A nanobody against a Bacteroidota pyrophosphokinase

The target is 2-amino-4-hydroxy-6-hydroxymethyldihydropteridine pyrophosphokinase, a folate biosynthesis enzyme, from an unclassified member of the Bacteroidota.

Target sequence: MKKYYLLLGSNIGNSINVINKCIEEIENNVGVILNRSSFYISEPWGFSSNNMFYNIAIEIASLLKPEDLLEYIKNIELANGRIKNETQWSDRIIDIDILFIDNMIINTPNLTVPHKLLHKRMFVLKPLSQIAGELIHPIFNQNINSLLKECDDKSNVKKLITPNI

Starting nanobody: DVQLQASGGGSVQAGGSLRLSCVASQNITDDNAMGWYRQVPGSQRERVALILGSELYYAGSVEGRFTISRDNAKNSIYLQMNNLKPEDSAVYYCRALIRGPYWGQGTQVTVSS

The site spans the end of a target helix (Glu24, Glu27 to Val30), neighbouring strands (Lys3, Val32 to Leu34, Ala61) and loop residues Met1, Gly31 and Leu63. Numbering is sequential along each chain and follows no antibody scheme. All structures and outcomes here are computed, and none has been measured.

Initially, the nanobody's framework Tyr37 and Arg47 and its CDR3 Arg95 hydrogen-bond to target Glu27 or nearby backbone, while CDR2 and CDR3 cover hydrophobic surface. Each variant mutates the incumbent, the best nanobody so far.

Combining p.Ala33Met, p.Leu50Met and p.Arg95Asn is predicted to weaken binding greatly. Ala33 and Leu50 originally rest on target Val32, while Arg95 forms a salt bridge with target Glu27 and hydrogen-bonds to the backbone of Glu27 and Gly31. The variant cannot be placed reliably, perhaps because asparagine lacks arginine's reach and charge, or because the methionines crowd the interface.

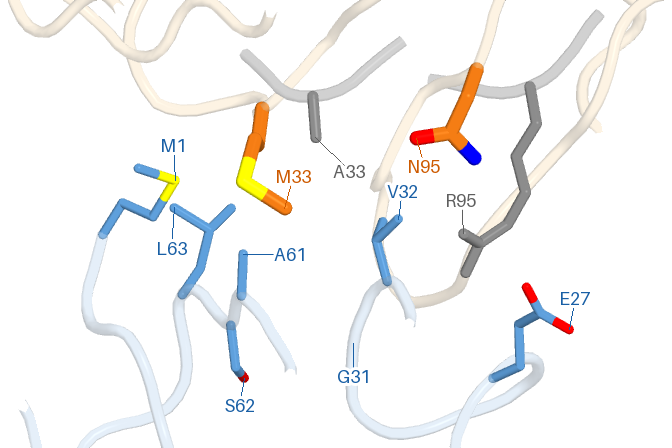
Mutations p.Ala33Met and p.Arg95Asn near target Glu27, Gly31 and Val32, with old side chains gray, new ones orange and target residues blue. In every panel, a dashed line is a polar contact in that particular model; the text counts only contacts that most of the models share.

With p.Arg99Thr, the nanobody ranks higher and becomes the incumbent. Either side chain only grazes target Leu63, so the benefit may be indirect. Elsewhere, Arg47 gains a hydrogen bond to the backbone of target Leu34, and Ala33 eases away from target Val32.

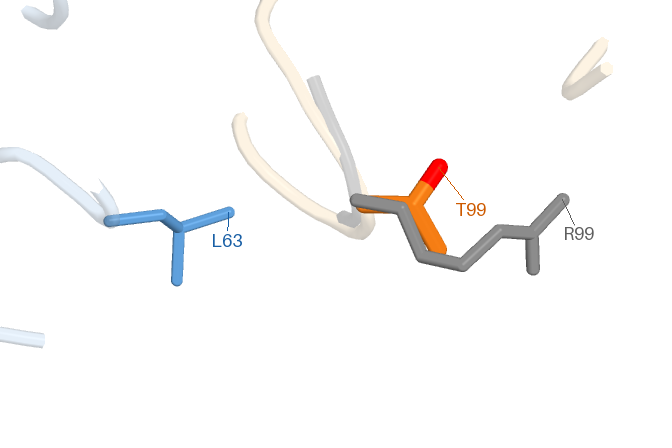
Mutation p.Arg99Thr beside target Leu63.

The pair p.Asn32Asp and p.Leu52Tyr gives a far poorer predicted binder. In CDR1, position 32 loses its faint contact with target Met1. In CDR2, leucine lies against target Leu34, whereas tyrosine also reaches Met1, Lys3 and Ala61. A wider footprint need not mean a better fit.

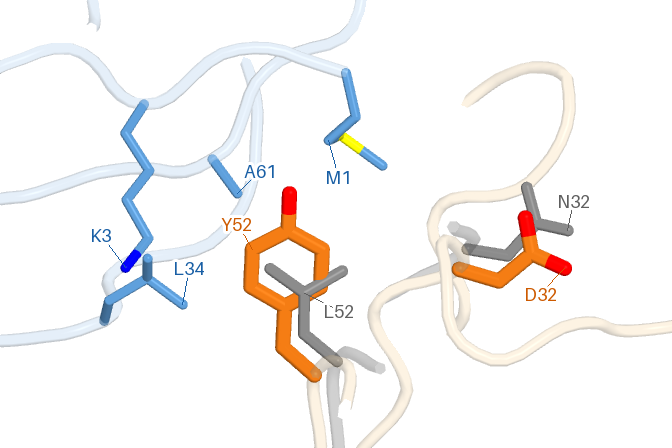
Mutations p.Leu52Tyr and p.Asn32Asp with target Met1, Lys3, Leu34 and Ala61.

Pairing p.Asn32Asp with p.Leu97Ile lowers the ranking. Asp32 again has no stable partner, while Ile97 in CDR3 covers the same target residues as leucine: Met1, Gly31, Val32 and Leu63. These contacts do little to explain the drop.

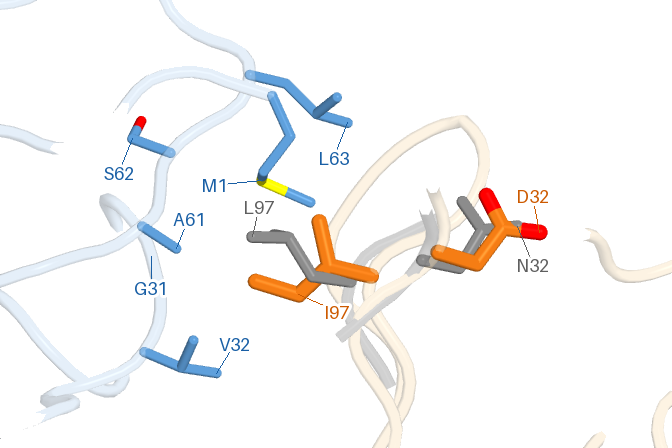
Mutations p.Leu97Ile and p.Asn32Asp with target Met1, Gly31, Val32 and Leu63.

A variant carrying p.Leu97Ile and p.Gly100Leu is much less likely to bind, by the model. Gly100 skims target Leu63 in the incumbent, but the variant yields no dependable complex. Replacing glycine may restrict the CDR3 shape that seats position 97.

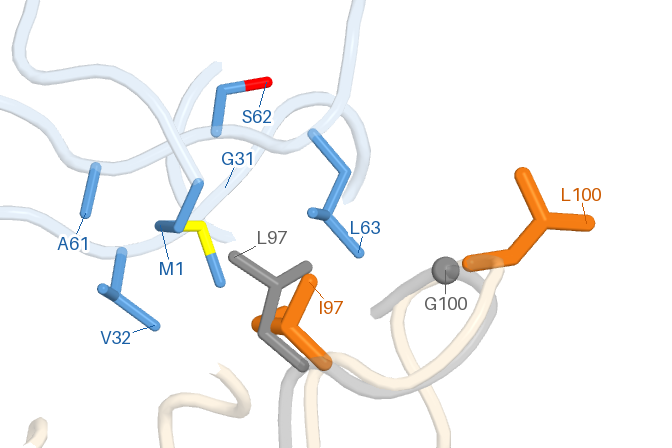
Mutations p.Leu97Ile and p.Gly100Leu near target Met1, Gly31 and Leu63.

Alone, p.Leu52Tyr is predicted to weaken binding. The ring again spreads from target Leu34 onto Met1, Lys3 and Ala61. Binder Asp31 gains a hydrogen bond to the backbone of target Met1, but Arg47 loses its bond to target Leu34, suggesting that the added bulk shifts the nanobody.

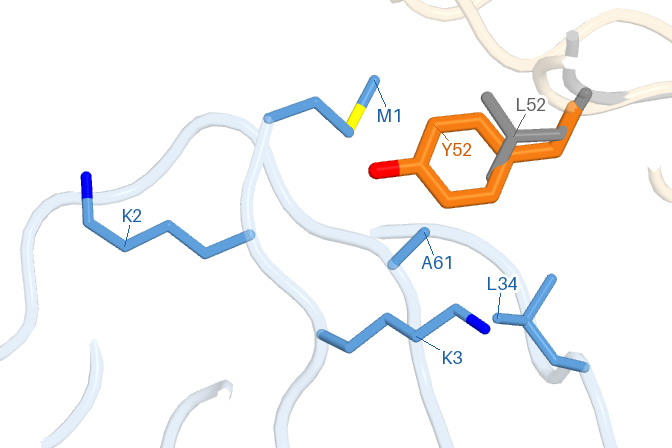
Mutation p.Leu52Tyr among target Met1, Lys3, Leu34 and Ala61.

Together, p.Ala33Phe and p.Ile98Ala rank far lower. In the incumbent, Ala33 sits at the fringe of target Met1 and Val32, and Ile98 at that of target Leu63. The variant's placement is uncertain. Phenylalanine may not fit, or trimming Ile98 may unsettle CDR3.

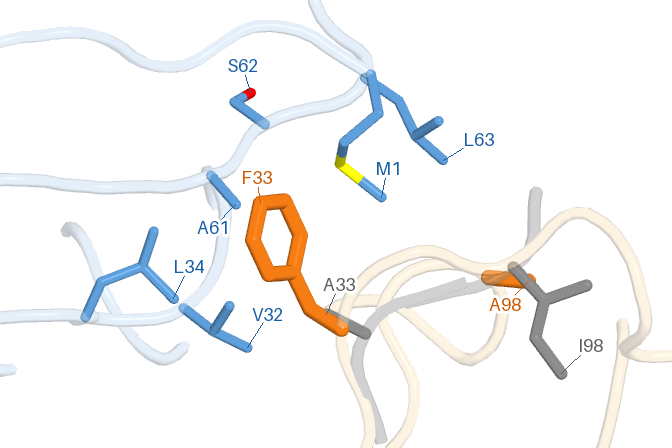
Mutations p.Ala33Phe and p.Ile98Ala, laid onto the incumbent's pose, near target Met1, Val32 and Leu63.

By itself, p.Leu97Ile makes a poorer predicted binder. Contacts with target Met1, Gly31, Val32 and Leu63 persist, and binder Asp31 even adds a hydrogen bond to the Met1 backbone. Isoleucine branches closer to the main chain, which may suit this version of the loop less well.

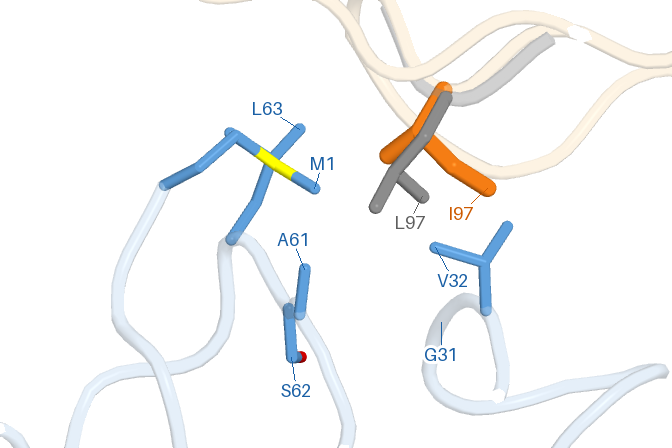
Mutation p.Leu97Ile against target Met1, Gly31, Val32 and Leu63.

With p.Arg95His and p.Pro101Leu, the nanobody is predicted to bind more weakly. The shorter histidine loses arginine's hydrogen bonds to the backbone of target Glu27 and Gly31. Leu101 extends proline's contact with target Asn29 to Val30 and Gly31, and CDR1 and CDR2 gain some packing, but Leu97 lifts off target Met1 and Gly31. The losses plausibly outweigh the gains.

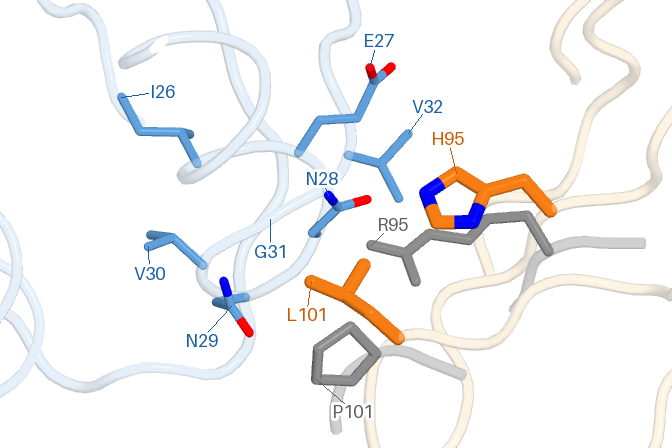
Mutations p.Pro101Leu and p.Arg95His along target Ile26 to Val32.

Introducing p.Glu55Tyr, p.Leu97Phe and p.Pro101Thr sharply lowers the ranking, and no trustworthy pose emerges. Tyrosine cannot keep Glu55's salt bridge with target Lys3, phenylalanine may overfill the patch around target Gly31, and threonine alters the loop beside target Asn29. Their effects cannot be separated.

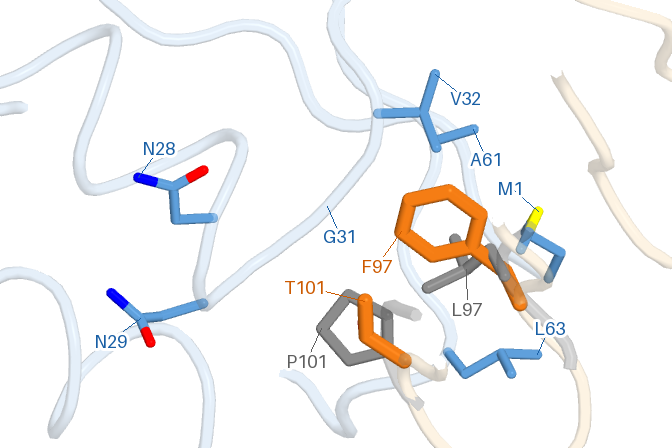
Mutations p.Leu97Phe and p.Pro101Thr near target Met1, Asn29, Gly31 and Leu63.

The combination of p.Asn32Asp, p.Leu97Ile and p.Pro101Ile is predicted to strengthen binding, and all three are carried forward. Asp32 has no lasting contact, Ile97 covers target Met1, Gly31 and Leu63, and Ile101 replaces proline against target Asn29. Arg47 and Arg95 both gain salt bridges to target Glu27. Arg95 also bonds to the backbone of target Asn28, while Arg47 releases that of target Leu34. Because the first two mutations ranked lower as a pair, p.Pro101Ile makes the difference in this background, perhaps by letting CDR3 settle so that the arginines are better placed.

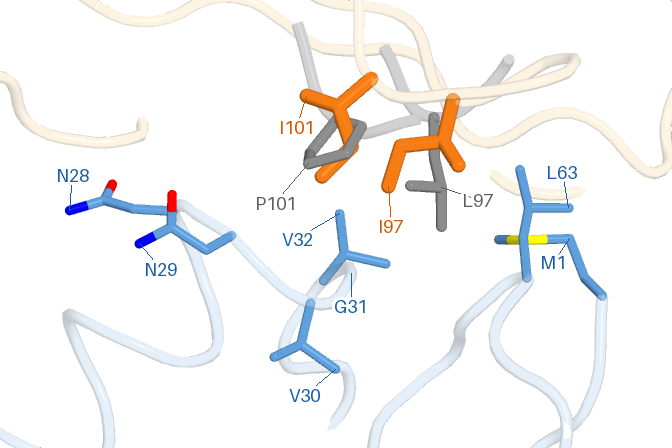
Mutations p.Leu97Ile and p.Pro101Ile with target Met1, Asn29, Gly31 and Leu63.

Against this new incumbent, p.Leu52Tyr, p.Tyr57Val and p.Ile98Val give a poorer predicted binder. Tyr52 adds contact with target Met1 and Ala61, but Val57 scarcely reaches target Leu34, which Tyr57 covered. Position 98 stays peripheral. Arg95 loses its bond to target Asn28, and binder Glu55 comes near the like-charged target Glu59, either of which could contribute.

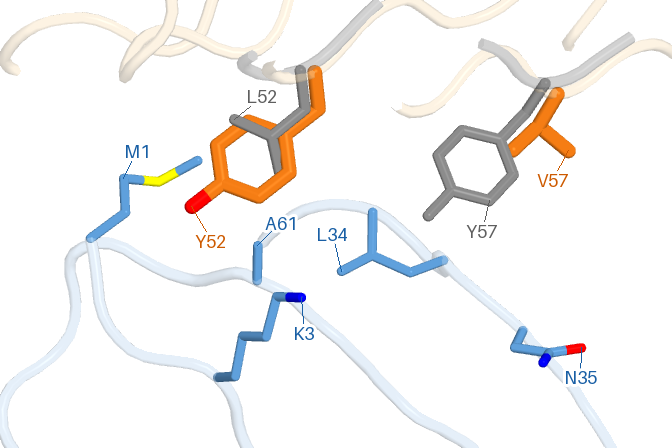
Mutations p.Leu52Tyr and p.Tyr57Val around target Met1, Leu34 and Ala61.

The variant with p.Glu55Val and p.Gly100Ser is predicted to bind far more weakly. Val55 gives up the salt bridge to target Lys3, and Arg95 again lets go of target Asn28. Serine, like glycine, only brushes target Leu63, but may constrain the loop. Either mutation could be responsible.

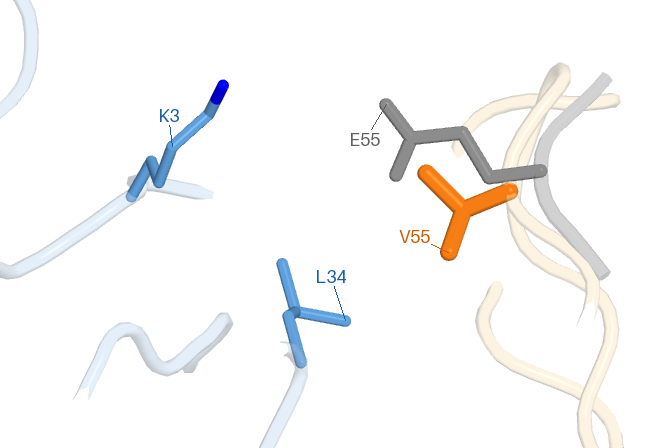
Mutation p.Glu55Val near target Lys3 and Leu34.

The single mutation p.Tyr57Ser ranks lower. Tyrosine lies against target Leu34, whereas serine makes no persistent contact. A small polar side chain probably leaves this hydrophobic strand residue too exposed.

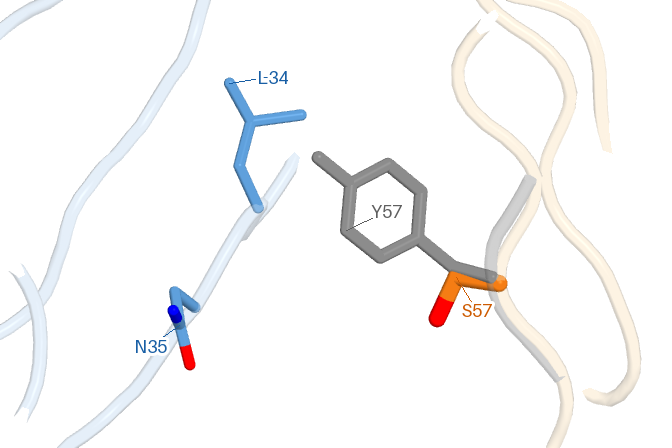
Mutation p.Tyr57Ser beside target Leu34 and Asn35.

Applying p.Asp31Asn, p.Ala33Gly and p.Leu52Ile makes binding much less likely, by the model. In the incumbent, Asp31 grazes target Met1, Ala33 rests on target Val32 and Leu52 on target Leu34. The variant has no reliable placement, so poorer hydrophobic packing is only a possible cause.

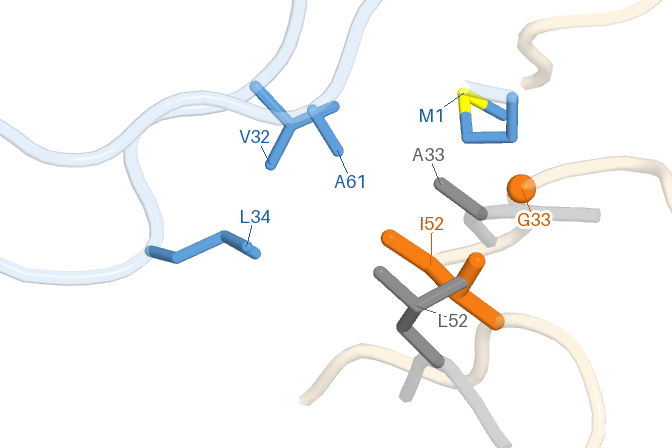
Mutations p.Leu52Ile and p.Ala33Gly near target Met1, Val32 and Leu34.

With p.Gly53Glu and p.Glu55Lys, the nanobody is predicted to bind more tightly, and both are kept. Lys55 gives up the salt bridge to target Lys3 and finds no steady partner. Glu53 lightly touches that lysine, which glycine did not, and Leu52 gains contact with target Met1. Moving the negative charge may preserve some attraction to target Lys3 while easing repulsion from target Glu59, though neither mutation is tested alone.

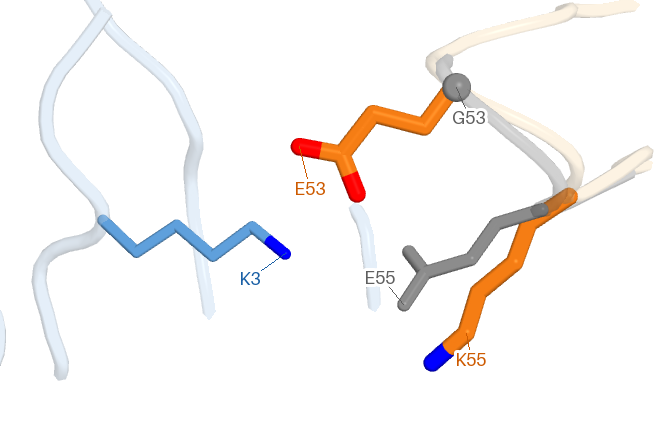
Mutations p.Glu55Lys and p.Gly53Glu beside target Lys3.

This variant is the best overall, carrying p.Asn32Asp, p.Gly53Glu, p.Glu55Lys, p.Leu97Ile, p.Arg99Thr and p.Pro101Ile. It ranks far above the starting nanobody, and its interface is modelled with confidence.

Final sequence: DVQLQASGGGSVQAGGSLRLSCVASQNITDDDAMGWYRQVPGSQRERVALILESKLYYAGSVEGRFTISRDNAKNSIYLQMNNLKPEDSAVYYCRAIITGIYWGQGTQVTVSS

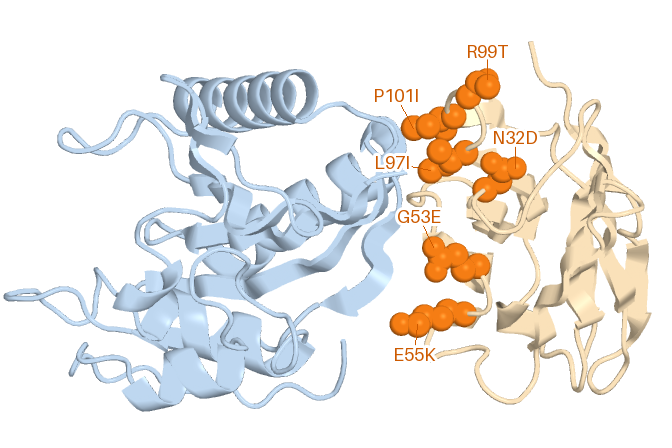
The whole final complex, with the target pale blue, the nanobody pale orange and side chains that differ from the start as orange spheres.

The predictions favor a polar anchor beside closely fitted hydrophobic packing. Binder Tyr37, Arg47 and Arg95 surround target Glu27, and the long, positive arginines also hydrogen-bond to target backbone. Small Ala33 and aliphatic Leu50 and Leu52 cover target Met1, Val32 and Leu34, with aromatic Tyr57 also on Leu34. In CDR3, the model prefers threonine to arginine at 99, isoleucine at 101 against target Asn29, and an aliphatic residue at 97 over target Met1, Gly31 and Leu63. The salt bridge from position 55 is dispensable, at least with Glu53 and Lys55 together.

The predictions disfavor tyrosine at 52, a small residue at 57, and isoleucine at 97 without Ile101. Every variant that replaces Ala33, Arg95, Ile98 or Gly100 also ranks lower, although always alongside other mutations, so keeping them is a precaution rather than a proven requirement.